Designing a minibinder against NADH-quinone oxidoreductase subunit E

The target was subunit E of NADH-quinone oxidoreductase from Escherichia coli.

Target sequence: MHENQQPQTEAFELSAAEREAIEHEMHHYEDPRAASIEALKIVQKQRGWVPDGAIHAIADVLGIPASDVEGVATFYSQIFRQPVGRHVIRYCDSVVCHINGYQGIQAALEKKLNIKPGQTTFDGRFTLLPTCCLGNCDKGPNMMIDEDTHAHLTPEAIPELLERYK

Starting binder: SRLRRRLELLLDEISRGRMSERLFDDFMREARRIASNRLMDIPVHQIRRAFDELKRRGGKEERARTELRIKLNDFANYAERERRRRSQ

Here is the predicted structure of the unmutated complex.
């Protein structure tokens, strides 16, 4: 019986499509470091997040140190260095937002999703991320799901809103 | 902090649809002053482009304003982390 039960960490390799896209993007810049954020986005679009192996692979393609690629990756909050769900919820956790009633939104999210901030639902559907103030506090509590902004939120509206994101 | 106060002024103007070049430049200059790092050149170009594009469109596109606010907050957070790291 030749069943391979042992999980093995495969060396990370860029796909041919990823490599081609990154190399194409490099030609837009005199300094290859400037292409690094677009390279990270290319990988994240394909993989959902940026593994350690991708950092090294991007660095090799661009001809720059992996530490530079890592520095760029950690700069941008929109680059995920850990797996995330299919939908990313960003809500404000600042003291100002707490005073303005955003705490009820956080509680409704945690209750509906049965996760804590920073966690992903068991089915891989949502990741819950606290973030800086999104602005527009005069329009009531708001949050983002992926690239969508939702304003005038109430805790009671959260379950139905989340059902729109499969 | 001086950086955070400049950020707050700039973000307030952006939220109102007002694209102040002076407040933007003051904020960006302060961030680069407290955390000079060659990697900051990369986000500087992207943030400048995002600011200029939103300004060209009259400052009204809500999604672009939100994305710019996120980028500005990321830039400020990075600058303060680098400052604290260097000062222990």
């Amino acid at each position: 019986m030749h069943e391979n039960q042992q999980p093995q960490t495969e060396a990370f390799e860029l796909s041919a499509a990823e490599r081609e896209a990154i190399e194409h993007e490099m030609h837009h810049y005199e300094d290859p470091r400037a292409a690094s954020i677009e390279a990270l986005k290319i990988v994240q679009k394909q993989r959902g997040w940026v593994p350690d192996g991708a950092i090294h692979a991007i660095a090799d393609v661009l001809g720059i140190p992996a530490s530079d690629v890592e520095g760029v990756a950690t700069f941008y909050s929109q680059i995920f260095r850990q797996p995330v769900g299919r939908h990313v919820i960003r809500y404000c956790d600042s003291v100002v937002c707490h005073i303005n009633g955003y705490q009820g939104i956080q509680a409704a999210l945690e209750k509906k999703l049965n996760i804590k901030p920073g966690q992903t639902t068991f089915d891989g559907r949502f990741t819950l991320l606290p973030t800086c103030c999104l602005g527009n506090c005069d329009k009531g509590p708001n949050m983002m799901i992926d690239e969508d902004t939702h304003a005038h939120l109430t805790p009671e509206a959260i379950p139905e809103l989340l059902e729109r994101y499969k | 902090s001086r950086l955070r106060r400049r950020l707050e002024l700039l973000l307030d103007e952006i939220s109102r649809g007002r694209m102040s070049e002076r407040l933007f430049d003051d904020f960006m200059r302060e961030a680069r002053r407290i955390a000079s790092n060659r990697l900051m050149d990369i986000p500087v170009h992207q943030i400048r482009r995002a600011f200029d594009e939103l300004k060209r469109r009259g400052g009204k596109e809500e999604r672009a304003r939100t994305e710019l606010r996120i980028k500005l907050n990321d830039f400020a957070n990075y600058a303060e982390r680098e400052r604290r790291r260097r000062s222990q």

All structures and binding effects here were computed, and it would take experiments to confirm them.

The first variant, F75L/Y78L, put leucines in place of two aromatic residues on the binder's helix 4. Both had rested against the target's own F75. The prediction for F75L/Y78L read as probably a neutral change, so the starting design remained the running best. Both leucines still reached target F75, while the binder shifted, bringing its L11 to target L134 and drawing its L39 away from target D68 and G71. Smaller hydrophobic side chains, it seemed, could also cover that ring.

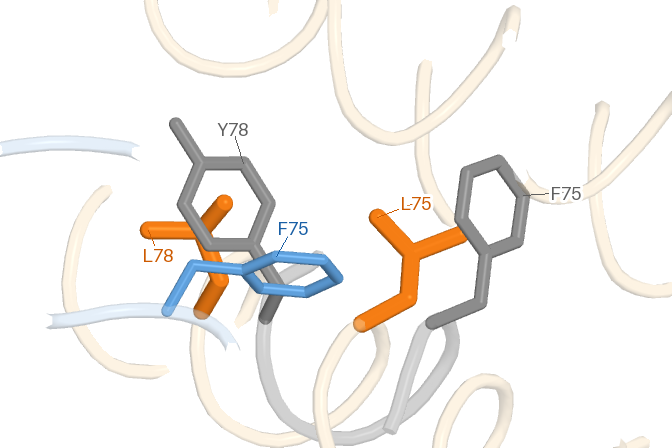
F75L/Y78L beside target F75, with old side chains in gray, new ones in orange and the target in blue. Each close-up shows one of several predicted models, with close polar atoms joined by dashes; only those that persist from model to model count as bonds in the text.

Next came Q46D/D74Y. Binder Q46, on helix 3, had touched target I37 and hydrogen-bonded to Y76, while binder D74, on helix 4, had hydrogen-bonded to the backbone and side chain of target S77. The complex with this variant was predicted to hold together far less tightly than with the running best, and both mutations were dropped. No reliable pose emerged, so there were no new contacts to read. Lost hydrogen bonds were a plausible cause, but neither mutation could be blamed alone.

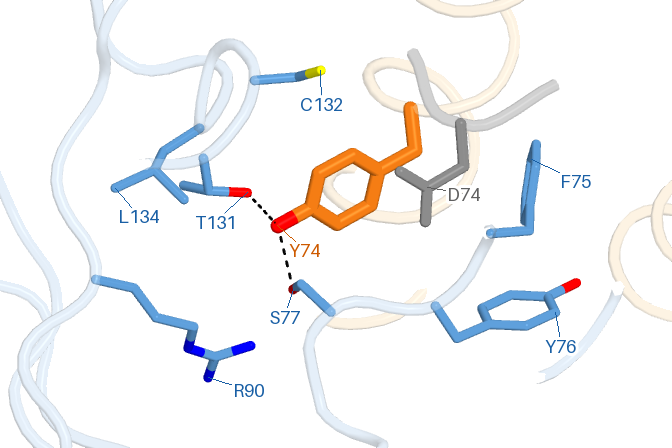
D74Y with target residues including F75, Y76, S77 and C132.

K71M changed a helix 4 lysine that had only grazed target Q78. Introduced into this binder, K71M was a large improvement for predicted binding, and it became the running best. The methionine settled against target Y76, and binder P43 and D74 gained contacts with target Y76 and F75, respectively. Methionine is long and flexible like lysine but has no charge to bury, which probably suited this aromatic surface.

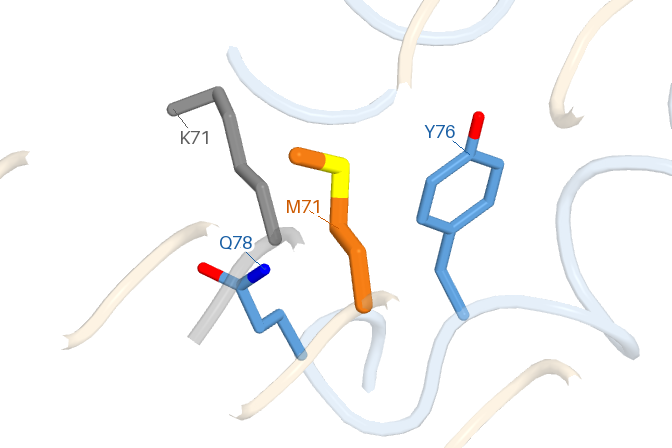
K71M beside target Y76 and Q78.

T66F put an aromatic ring on helix 4, where the threonine had leaned on target M144. The T66F variant's predicted affinity probably stayed level with the running best, so the threonine was kept. The phenylalanine reached target R90 as well as M144, but the pose moved. Helix 1 gained contacts around target C133 and G135, and helix 3 gave up some at target D68, G71 and Y76. These gains and losses may have cancelled.

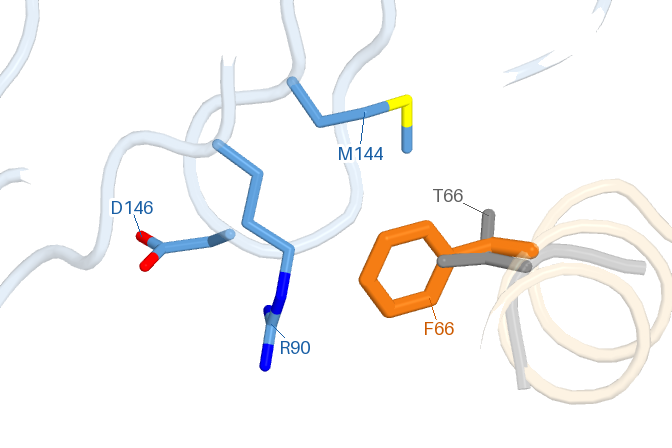
T66F near target R90, M144 and D146, with the old binder laid onto the new pose.

In I42L/E67D, the old isoleucine on helix 3 had lain against target R33, and the glutamate on helix 4 had lacked a steady partner. The computed verdict on I42L/E67D was probably a better binder, and both mutations went forward. In a shifted pose, L42 touched target D68 and V72 as well as R33, D67 hydrogen-bonded to target Q78, and binder Q46 gained a hydrogen bond to target S36. Leucine's different branching or aspartate's shorter reach may have improved the fit, but their contributions could not be separated.

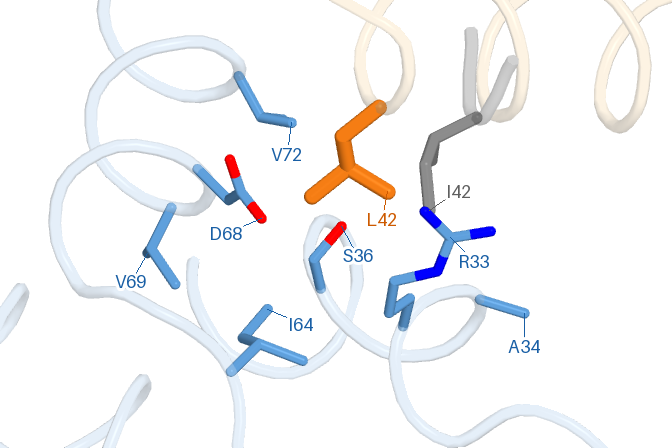
I42L among target residues including R33, D68 and V72.

Q46W replaced the binder glutamine that now sat against target A34 and I37, hydrogen-bonding to S36 and the backbone of A34. In the modelled complex, the Q46W variant bound far less tightly than the running best, and it was set aside. Yet the tryptophan still touched target A34 and I37, reached V72, and hydrogen-bonded to S36 and the R33 backbone. Elsewhere, binder P43, R49 and E62 lost contacts with target V72, Y29 and N136, respectively. The likely lesson was that a bulky ring can make contacts of its own while disturbing the wider interface.

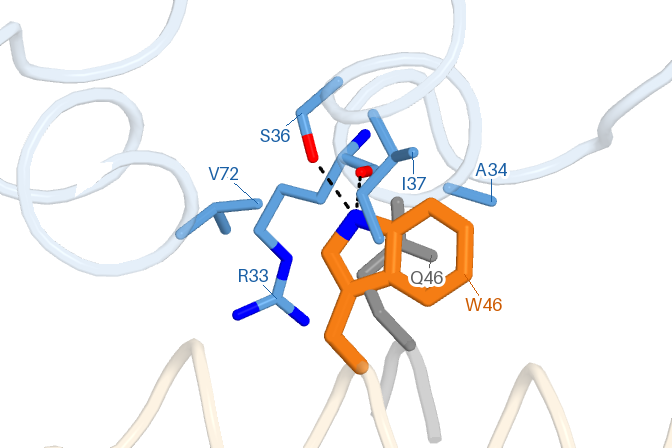
Q46W with target R33, A34, S36, I37 and V72.

H45Y/N73V changed a helix 3 histidine that had just brushed target A34 and a helix 4 asparagine that had rested on target C132. Introduced into this binder, the pair was a setback for predicted binding and was not kept. Y45 lay against target D31 and A34, and V73 still met target C132. The binder shifted, however, parting its L42 from target D68 and its P43 from target V72. That movement may have cost more than the tyrosine added, though either mutation could have caused it.

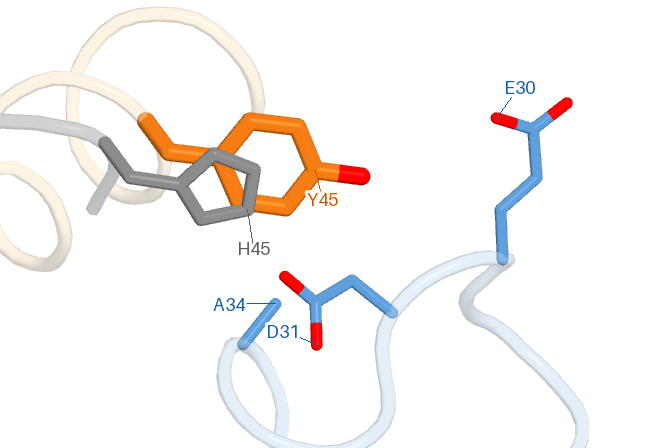
H45Y near target E30, D31 and A34.

Then came P43L/Q46F/I70N. On helix 3, P43 had touched target V72 and F75, and Q46 had held its hydrogen bonds to target A34 and S36. On helix 4, I70 had sat against target Q78 and L134. This variant's computed affinity probably sank far below the running best, which stayed as it was. In the altered pose, L43 kept only target F75, F46 met target R33, A34, I37 and V72 without hydrogen bonds, and N70 made only glancing contacts. A ring at 46 echoed the tryptophan result, but lost hydrophobic contact at 70 or extra bulk at 43 could also have mattered.

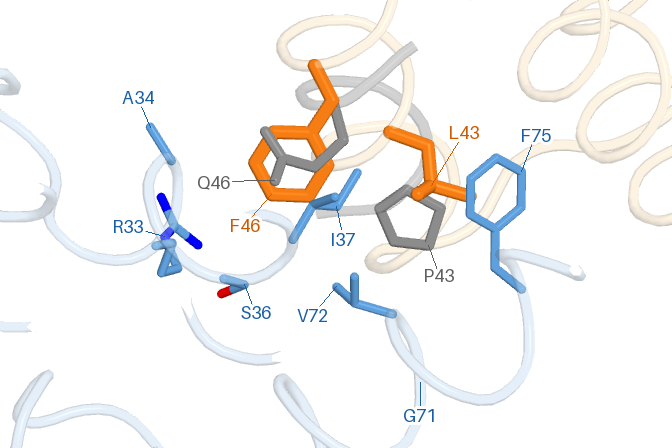
P43L/Q46F with target residues including R33, I37, V72 and F75.

D67M/I70Q altered two helix 4 residues, the aspartate that had hydrogen-bonded to target Q78 and the isoleucine that had touched target Q78 and L134. The prediction marked D67M/I70Q as probably a much worse binder, and it was discarded. M67 only skimmed target K41 and Q78, Q70 lay against target M144, and in the shifted pose binder Q46 lost its bond to target S36. As with asparagine, a polar amide at 70 may have been a poor partner for target L134, although the missing hydrogen bond at 67 offered another explanation.

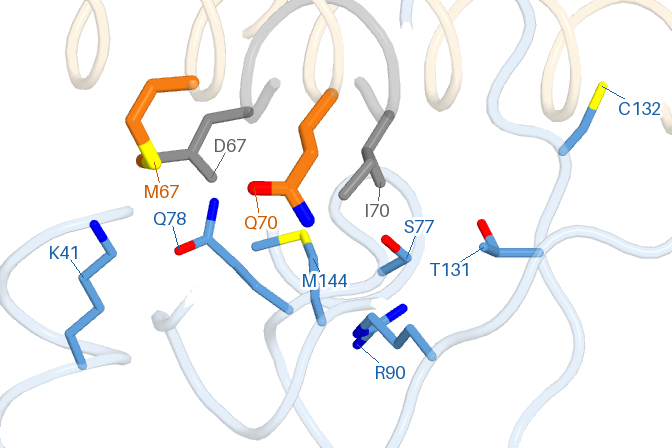
D67M/I70Q with target residues including K41, Q78 and M144.

I70M/F75M placed two methionines on helix 4, where I70 had contacted target Q78 and L134 and binder F75 had met target F75. The complex with this variant was predicted to be slightly tighter, making it the new running best. M70 stretched across target Q78, R90 and M144, and M75 stayed on target F75. Binder Q46 and I47 both gained contact with target Y76, while some other helix 3 contacts fell away. A flexible side chain that kept position 70 hydrophobic may have helped, but the small gain belonged to the pair.

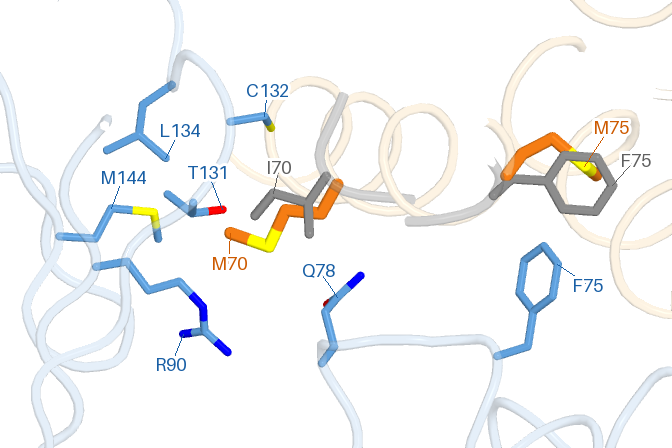
I70M/F75M with target residues including F75, Q78, R90 and M144.

D12R/S15A/P43A involved helices 1 and 3. Binder D12 had made no lasting contact, S15 had lightly touched target G135 and N136, and P43 had rested on target F75. Introduced together, these mutations were an improvement for predicted binding, and all three were carried forward. R12 and A15 only grazed the target loop around G135, and A43 stayed on target F75. Binder L11 and L39 gained contacts with target L134 and G71, respectively. The mutated residues' own contacts explained little. Alanine favors a helix more than proline or serine does, so a steadier backbone was one possible reason.

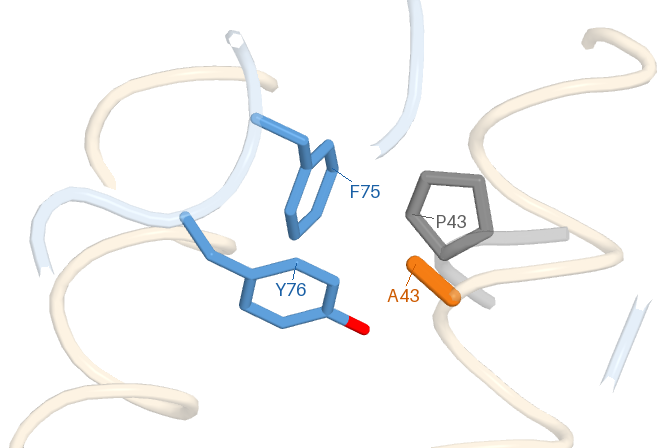
P43A beside target F75 and Y76.

I14V/R38A trimmed two side chains. I14, on helix 1, had no regular contact with the target, whereas R38, on helix 3, had formed a salt bridge with target D68 while lying near the positive charge of target R33. The variant's expected affinity probably stayed level with the running best, and it was not adopted. Neither new residue held a steady contact. Removing the arginine took away an attraction and a repulsion together, and the two may have roughly balanced.

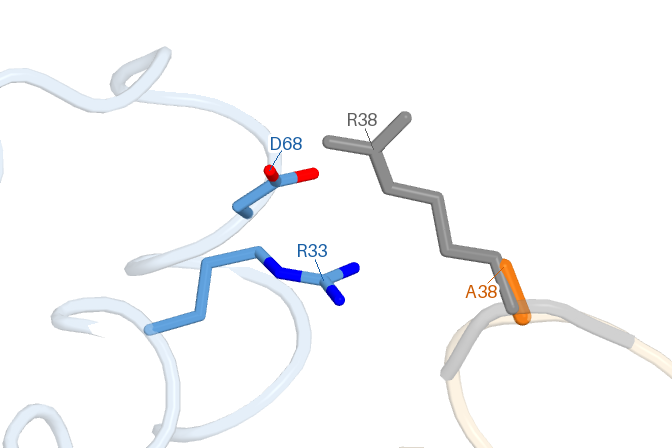
R38A near target R33 and D68.

Q46D/R49K changed two residues on helix 3. Q46 had touched target I37 and hydrogen-bonded to A34, S36 and Y76, and R49 had lain against target Y29 and hydrogen-bonded to it. In the modelled complex, this variant bound about as tightly as the running best, which was retained. D46 touched and hydrogen-bonded to target Y76 alone, while K49 preserved both interactions with target Y29. So glutamine's full network seemed dispensable here. That cast suspicion on D74Y in the earlier Q46D/D74Y variant, although the surrounding binder had changed since then.

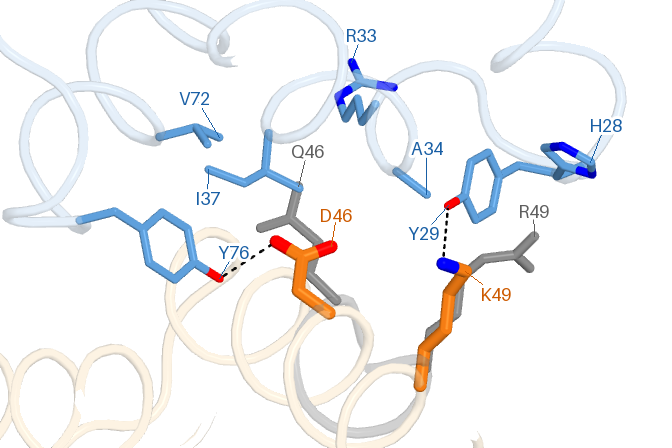
Q46D/R49K with target residues including Y29, A34, I37 and Y76.

R12D/R49K restored the aspartate on helix 1, where R12 had scarcely reached target G135, and again replaced the arginine bonded to target Y29. The computed reading of R12D/R49K was probably a neutral change, and the running best stood. D12 sat near the like charge of target D138, and K49 touched target Y29 without a hydrogen bond. Neither apparent drawback seemed to matter much, which suggested that the earlier gain from D12R/S15A/P43A owed more to one or both alanines.

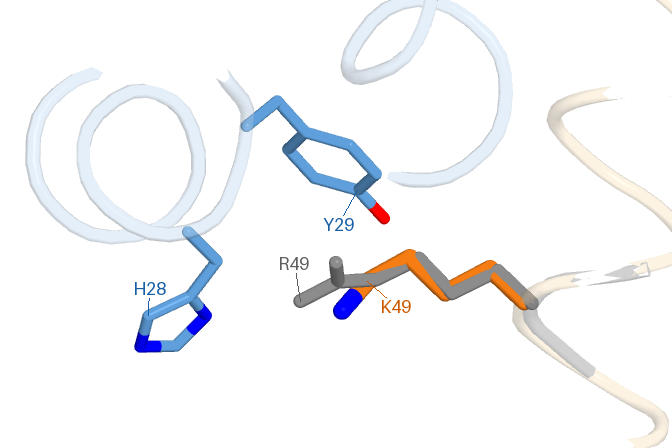
R49K beside target H28 and Y29.

The best design overall therefore carried D12R/S15A/I42L/P43A/E67D/I70M/K71M/F75M. Its predicted binding was far better than that of the start, and its interface was modelled with confidence.

Final binder: SRLRRRLELLLREIARGRMSERLFDDFMREARRIASNRLMDLAVHQIRRAFDELKRRGGKEERARTDLRMMLNDMANYAERERRRRSQ

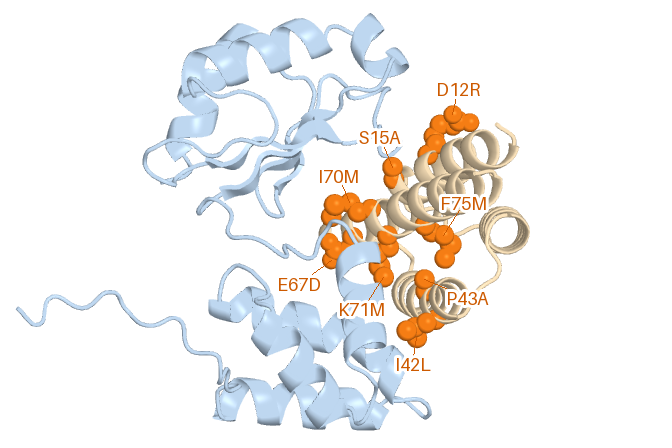
The whole final complex, with the target in pale blue, the binder in pale orange and the side chains that differ from the start as orange spheres.

So what did this target want from a binder? The predictions favored hydrophobic cover from helices 3 and 4 over target V72, F75 and Y76. The clearest case was methionine at binder position 71, against target Y76. Around it sat binder L39, L42, A43, I47, M75 and Y78, with leucines tolerated at 75 and 78 in the starting design. At binder position 70, near target Q78 and L134, designs with methionine or isoleucine fared better than those with polar amides, though that position never changed alone.

The favored designs also kept polar partners around this patch: binder D74 for target S77, a modestly sized hydrogen-bonding residue such as glutamine or aspartate at 46, and arginine or lysine at 49 against target Y29. The charges at binder positions 12 and 38 seemed to matter little. The predictions argued against a bulky aromatic at 46 and, less directly, against tyrosine at 74, a polar amide at 70 and the H45Y/N73V pair. They favored side chains that fitted the whole interface over those that merely touched more of the target.